# Mutational analysis of a minibinder against a putative Se/S carrier domain

The target was a putative Se/S carrier protein-like domain-containing protein from Lentisphaerota, possibly represented here by a single domain.

Target sequence: MSNKILLTFNSTRDVILAEKECKKNGFECIAVPTPREYSSRCGIALEVPITLKEVVIELMKKTKRPFSYYLKN

The starting design was an 89-residue helical minibinder: NLEDLYDLKDFAEDLFEEFKKEIKRLYSNNPEADKEILEKYIKLLKMHLNLIESTVRAAEEGKMSPEKAEDEIEIDIERMKDIFEDAMN

Predicted complex (target, then binder):
Amino acid sequence: MSNKILLTFNSTRDVILAEKECKKNGFECIAVPTPREYSSRCGIALEVPITLKEVVIELMKKTKRPFSYYLKN
Amino acid sequence: NLEDLYDLKDFAEDLFEEFKKEIKRLYSNNPEADKEILEKYIKLLKMHLNLIESTVRAAEEGKMSPEKAEDEIEIDIERMKDIFEDAMN
């Protein structure tokens, strides 16, 4: 059962800035280690509740930082 | 074996303290550095050290083979190094 998504980025700095942007907008998020089965470009990912998927994805698109997202599991 | 895991954990603890010290020195040398962001780097380093500690406990309790635990810890150590390198850029 998946109730989270993971956003992956190209660098640790991008994860930190993405987390900051989410929290600035009141969106719950947490930095977590990237699971081994996902991309290994960066070992830190941003975990977001599934209920916030659309708003966080739209926010990340506005930042112009490259990212991918996955359902956790 | 468990002895190898304890050696890796000790190495990771030393690495964390050295990386934290260098990040804090960056604050001292660069008053324009974003202190909040640098503190987040330290938090991410600590996250990996905490994961290493949990992996050692899992191996001690027989929940994970020592060989698998060693692999997991080495990944966390490499991720600590990547975080530090990114912070120094």

The site on the target comprised a helix bearing Thr12, Arg13, Ile16 and Glu19, strand residues Ala31 to Pro33 and Ile44, and a loop containing Arg36 and Arg41. The binder faced it with its second and third helices.

All structures and binding effects described here were computed, not measured. Each round mutated the best design so far, termed the reference, and was compared with it.

## Round 1: Ile37Gly

With Ile37Gly, predicted binding deteriorated relative to the starting design. Ile37, in helix 2, had rested against target Ile16, which glycine scarcely reached. Binder Glu36 also lost its salt bridge to target Lys20. Reduced hydrophobic cover and glycine's low helix propensity probably outweighed new polar contacts with target Arg36.

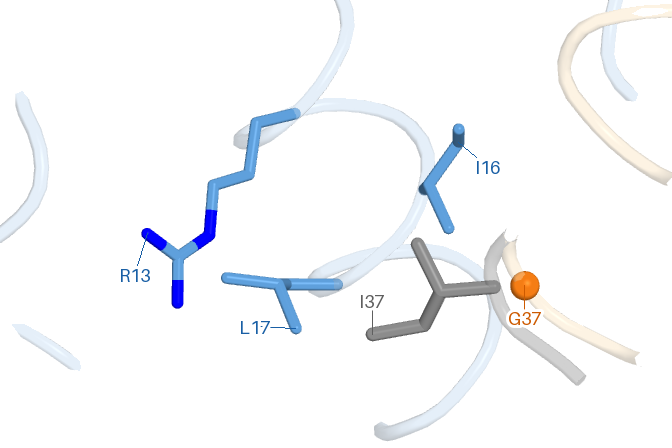
Ile37Gly near target Arg13, Ile16 and Leu17, with the old side chain in gray, the new in orange and target residues in blue. In every panel, a dashed line is a polar contact in that particular model; some don't hold up in repeat predictions, and the text doesn't count them.

## Round 2: Leu44Tyr

The Leu44Tyr variant was expected to bind far more strongly than the reference. Leucine at this helix 2 position had contacted target Ile16 and Ile44. Tyrosine kept both, extended to target Thr12 and Ala31, and hydrogen-bonded to target Glu19. A large ring with a polar tip apparently suited this hydrophobic patch with an acidic rim. The variant became the reference.

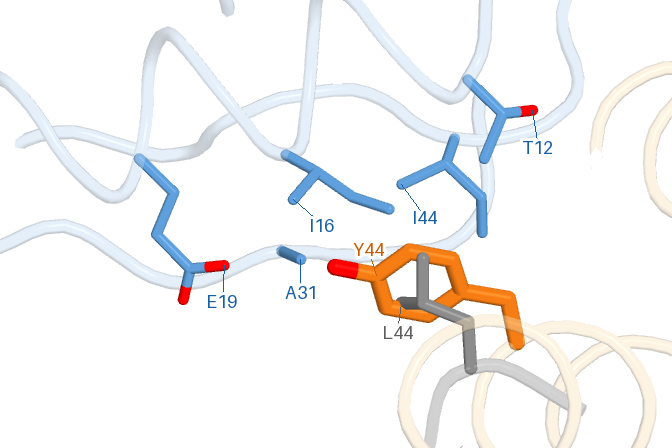
Leu44Tyr with target Thr12, Ile16, Glu19, Ala31 and Ile44.

## Round 3: Ile75Leu, Asp86Met and Ala87Leu

This triple mutant performed far worse than the reference in the predictions. Within helix 3, Leu75 preserved isoleucine's contact with target Arg36, while Leu87 lost alanine's marginal one with target Arg13. Asp86 had lain against target Thr12 and hydrogen-bonded to the backbone of target Arg13, whereas methionine only grazed the area. Losing that polar anchor was a plausible cause, although it was not isolated.

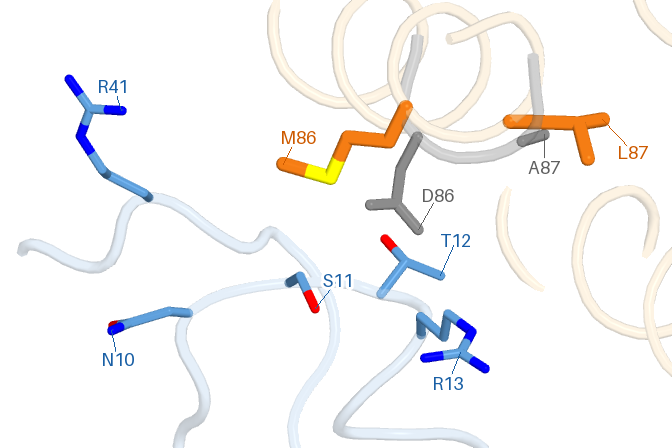
Asp86Met and Ala87Leu near target Asn10, Ser11, Thr12, Arg13 and Arg41.

## Round 4: Tyr44Lys and Asp82Ile

Placed in the reference, Tyr44Lys and Asp82Ile shifted predicted binding sharply downward. No reliable complex emerged, so the new contacts were unknown. The pair replaced the ring on the hydrophobic patch with a charged chain and removed the acid paired with target Arg41; either could have contributed.

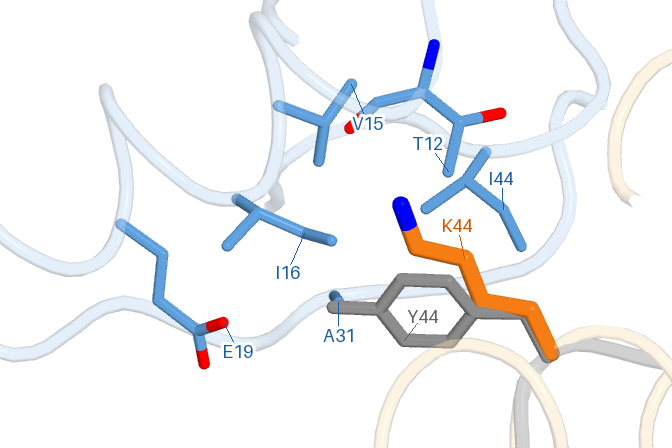
Tyr44Lys, laid onto the earlier design's pose, with target Thr12, Val15, Ile16, Glu19, Ala31 and Ile44.

## Round 5: Tyr41Asp and Tyr44Leu

For Tyr41Asp with Tyr44Leu, the result was a large predicted loss of binding. The binder again could not be placed with confidence. Tyr41 had covered target Thr12 and Ile16 and hydrogen-bonded to target Arg13. Restoring Leu44 surrendered the earlier gain, but the starting design had docked with that leucine, suggesting that a short acid at position 41 did further harm.

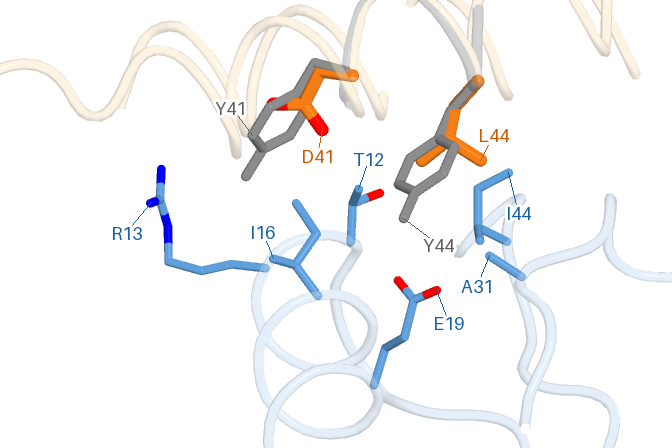
Tyr41Asp and Tyr44Leu, laid onto the earlier design's pose, with target Thr12, Arg13, Ile16, Glu19, Ala31 and Ile44.

## Round 6: Glu85Asp and Ala87Asp

The Glu85Asp and Ala87Asp mutant looked like a long step backward in the models. Both positions were peripheral: Asp85 lost glutamate's faint contact with target Arg41, and Asp87, like alanine, only brushed target Arg13. Binder Asp82 also lost its salt bridge to target Arg41. These changes hardly explained so large a decline, though aspartate's poor helix propensity may have mattered.

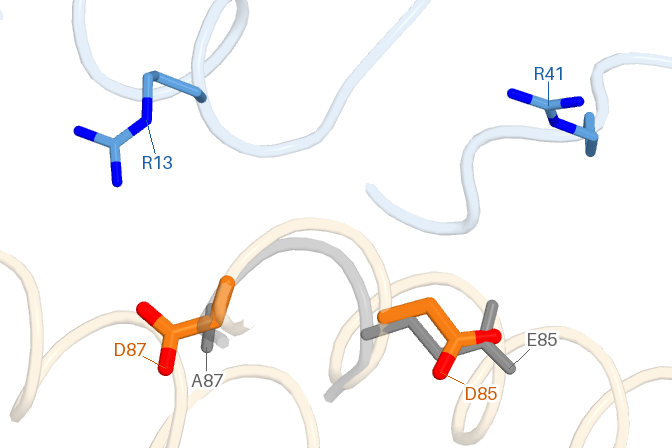
Glu85Asp and Ala87Asp near target Arg13 and Arg41.

## Round 7: Asp86Tyr

With Asp86Tyr, computed binding deteriorated severely against the reference. Tyrosine lay against target Ser11 and Thr12 but lost aspartate's hydrogen bonds with target Arg13. Exposed backbone amides at the start of a helix favor small acceptors, and a bulky ring probably fitted this spot poorly.

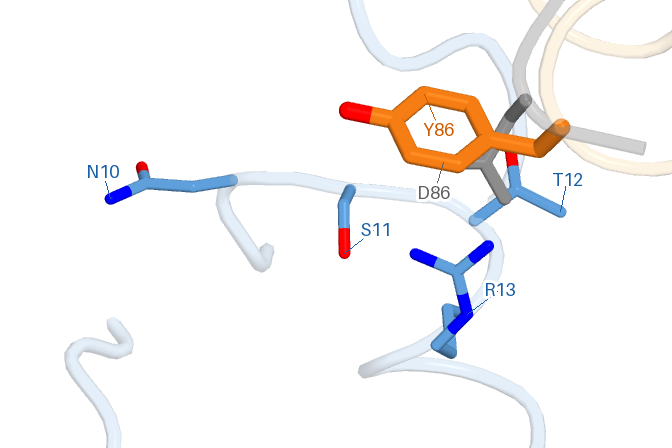
Asp86Tyr with target Asn10, Ser11, Thr12 and Arg13.

## Round 8: Lys40Gln and Ile83Val

Binding of the Lys40Gln and Ile83Val variant was expected to be on par with the reference. Gln40 still touched target Ile16 and replaced lysine's salt bridge to target Glu19 with a hydrogen bond, while binder Lys43 took up the ion pair. The shorter Val83 largely withdrew from target Ile44. The pair seemed tolerated but was not retained.

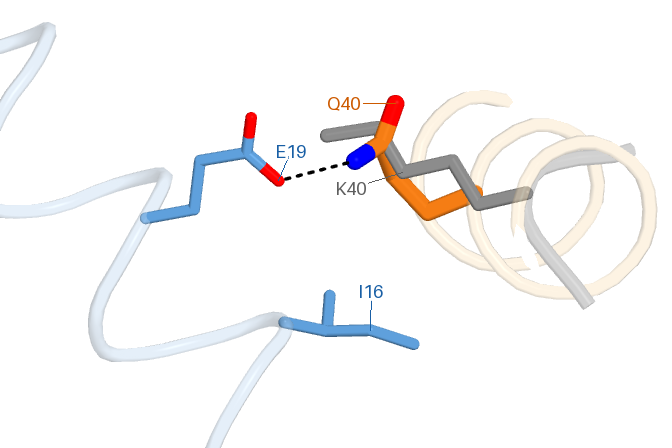
Lys40Gln with target Ile16 and Glu19.

## Round 9: Met47Tyr, Glu72Lys and Asp76Glu

Against the target, this form was predicted to perform far worse than the reference, and it yielded no dependable pose. Met47 had contacted target Pro33, while Glu72 and Asp76 had both formed salt bridges with target Arg36. Crowding by Tyr47, repulsion between Lys72 and the arginine, and altered reach at position 76 were all possible causes.

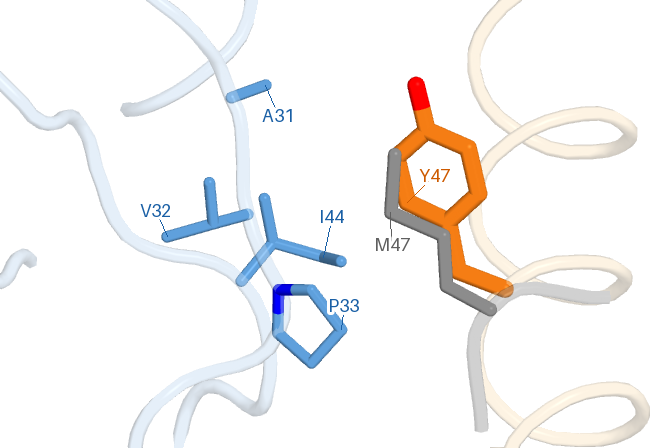
Met47Tyr with target Ala31, Val32, Pro33 and Ile44.

## Round 10: Asp82Glu and Asp86Ala

Together, Asp82Glu and Asp86Ala left predicted binding about where it was. Ala86 kept the contact with target Thr12 and its own backbone bond to target Arg13, but lost the side-chain bond. Glu82 exchanged aspartate's salt bridge to target Arg41 for hydrogen bonds with target Thr12 and Gly43, perhaps compensating. Asp86 was therefore replaceable in this context, but the reference was kept.

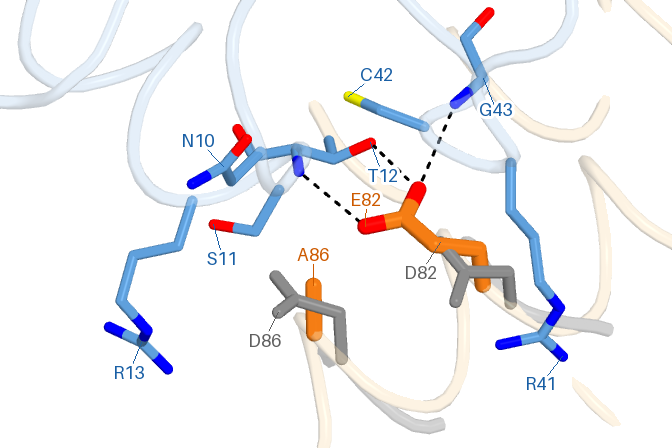
Asp82Glu and Asp86Ala with target Asn10 to Arg13 and Arg41 to Gly43.

## Round 11: Lys43Arg and Glu72Tyr

The outcome for Lys43Arg with Glu72Tyr was improved predicted binding. Neither residue at binder position 43 engaged the target consistently. Tyr72 gave up glutamate's salt bridge but still lay against target Arg36, and aromatic rings often pair well with arginine. This was the likelier source of the gain, though it was not tested alone. Both mutations entered the reference, even though binder Tyr44 lost its bond to target Glu19.

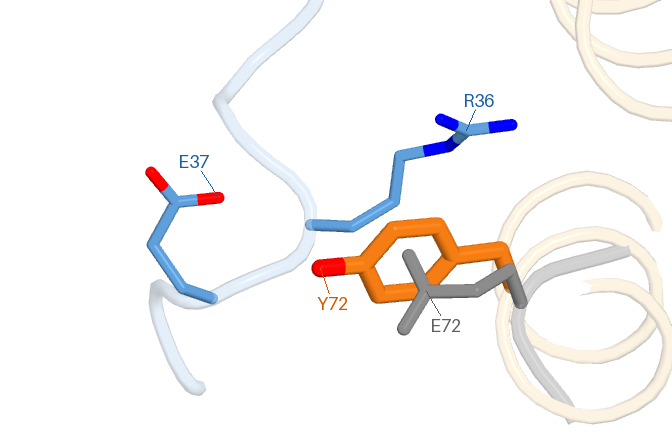
Glu72Tyr with target Arg36 and Glu37.

## Round 12: Lys40Asn and Tyr41Lys

In the models, the Lys40Asn and Tyr41Lys mutant looked like a major setback. Asn40 stayed on target Ile16 but lost the salt bridge to target Glu19. Lys41 offered a hydrogen bond to target Thr12 in place of tyrosine's cover of Thr12 and Ile16, and binder Ile83 and Asp86 lost contacts too. Since position 40 had tolerated glutamine, removal of the ring was the more probable cause.

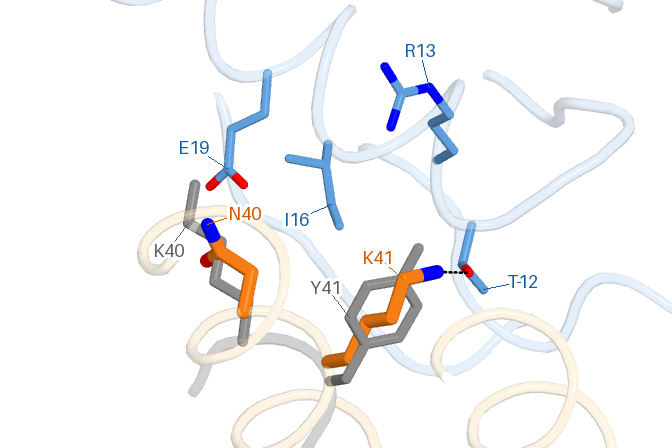
Lys40Asn and Tyr41Lys with target Thr12, Arg13, Ile16 and Glu19.

## Round 13: Glu3Met, Met47Ile and His48Leu

With these three mutations, predicted binding improved over the reference. Position 3, in helix 1, made no lasting target contact. Ile47 added target Ala31 and Ile44 to methionine's contact with Pro33. Leu48 traded histidine's backbone hydrogen bond at target Gly43 for packing against target Pro33 and Ile44, and binder Tyr44 regained its bond to target Glu19. Branched aliphatic side chains apparently complemented this nonpolar surface, although individual contributions were unresolved. All three were carried forward.

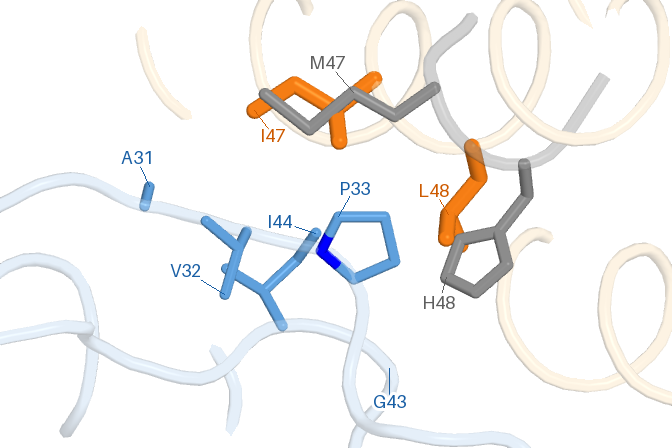
Met47Ile and His48Leu with target Ala31, Val32, Pro33, Gly43 and Ile44.

## Round 14: Asp76Glu

The Asp76Glu variant was expected to bind more weakly than the reference. The salt bridge to target Arg36 survived, but binder Ile75 lost contact with that arginine. The extra methylene may have held the arginine in a less favorable position, suggesting that length mattered as well as charge.

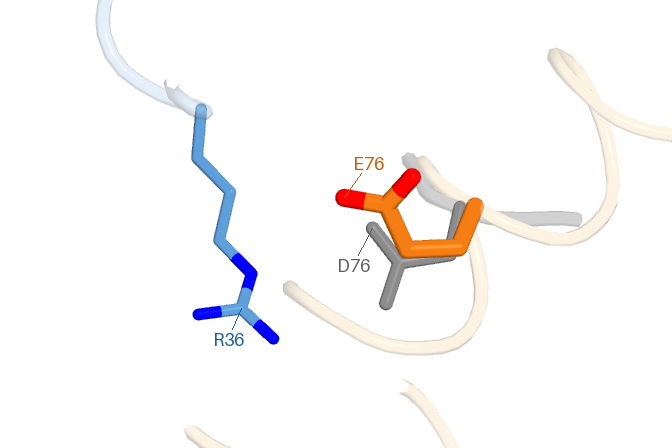
Asp76Glu with target Arg36.

## Round 15: Arg79Pro

The Arg79Pro form performed far worse than the reference in the computations. Arg79 had hydrogen-bonded to the target backbone at Thr34, Pro35, Tyr38 and Ser40. Proline, which cannot donate hydrogen bonds, retained only the contact with target Gly43, and binder Leu51, Thr55 and Ile75 lost interactions with target Arg36. Distortion of helix 3 probably compounded the damage.

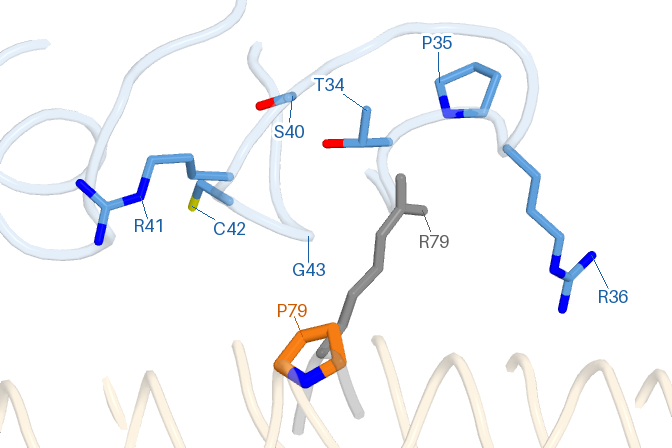
Arg79Pro with target Thr34 to Arg36 and Ser40 to Gly43.

## Round 16: Lys40Ala and Pro66Val

Introducing Lys40Ala and Pro66Val left modelled binding essentially unchanged. Ala40 still touched target Ile16, shedding both lysine's salt bridge to target Glu19 and its unfavorable proximity to target Lys23. Binder Arg43 paired with Glu19 instead, which may explain the tolerance. Position 66 had no persistent target contact. Neither mutation was kept.

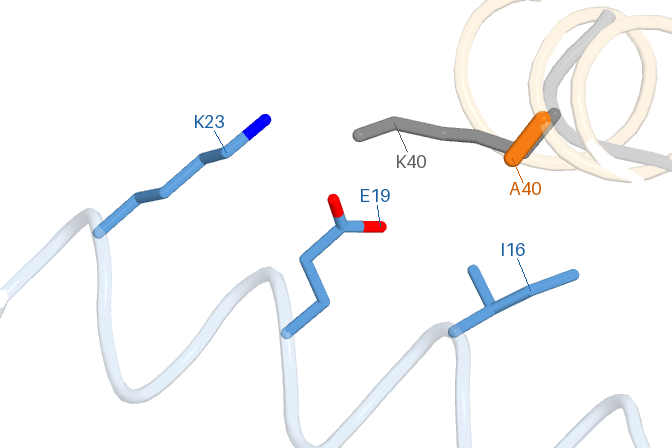
Lys40Ala with target Ile16, Glu19 and Lys23.

## Round 17: Ile37Glu, Lys40Ala and Leu48Trp

For this combination, the verdict was weaker predicted binding. Glu37 exchanged packing against target Ile16 for a salt bridge to target Arg13, while Ala40 behaved as before. Trp48 kept contact with target Pro33 but left target Ile44 to hydrogen-bond with the target's Gly43 backbone. Binder Arg79 lost its bonds to target Thr34 and Pro35. As Lys40Ala had been tolerated, lost hydrophobic cover or tryptophan's bulk seemed more likely responsible.

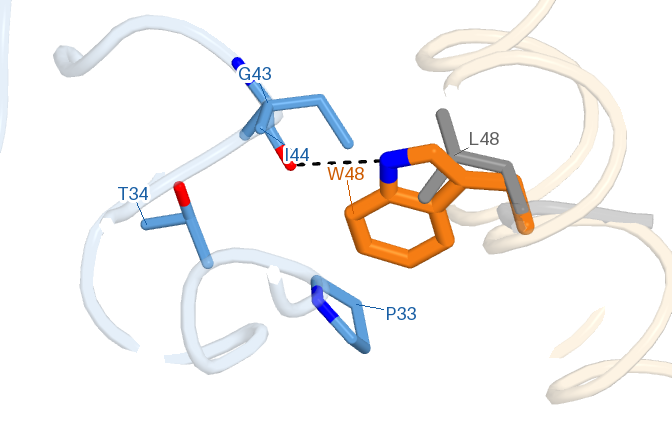
Leu48Trp with target Pro33, Thr34, Gly43 and Ile44.

## The final design

The best design was that of round 13, carrying Glu3Met, Lys43Arg, Leu44Tyr, Met47Ile, His48Leu and Glu72Tyr. It had a confidently modelled interface and was predicted to bind far better than the starting design.

Final sequence: NLMDLYDLKDFAEDLFEEFKKEIKRLYSNNPEADKEILEKYIRYLKILLNLIESTVRAAEEGKMSPEKAEDYIEIDIERMKDIFEDAMN

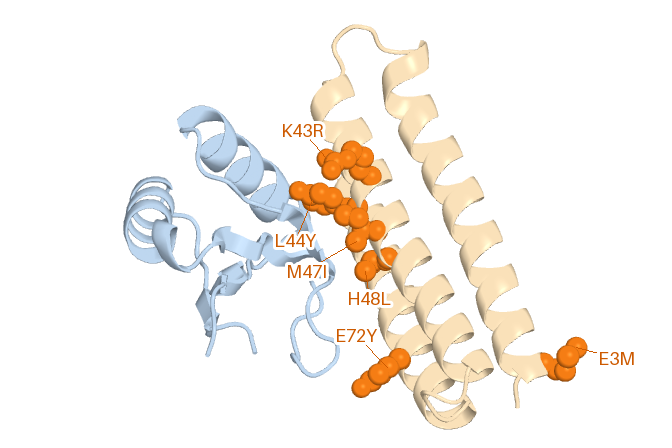
The final complex, with the target in pale blue, the binder in pale orange and side chains that differ from the start as orange spheres.

## What the target wants from a binder

The predictions favored a hydrophobic face on binder helix 2. Ile37 and Tyr41 covered target Ile16, Tyr44 spanned the patch between target helix and strands while reaching target Glu19, and Ile47 and Leu48 met target Pro33 and Ile44. Position 40 was permissive, accepting glutamine or alanine.

On helix 3, they favored Arg79 to bind the target loop backbone, with Tyr72, Ile75 and the short acid Asp76 surrounding target Arg36. Position 86 appeared to need a small residue, either aspartate or alanine accompanied by Glu82.

The predictions argued against glycine at binder position 37, bulk at 86, a longer acid at 76 and proline at 79. Less certainly, because the mutations came in combinations, they also disfavored charges at 37, 41 or 44, large rings at 47 or 48, lysine at 72 and added aspartates near the end of helix 3.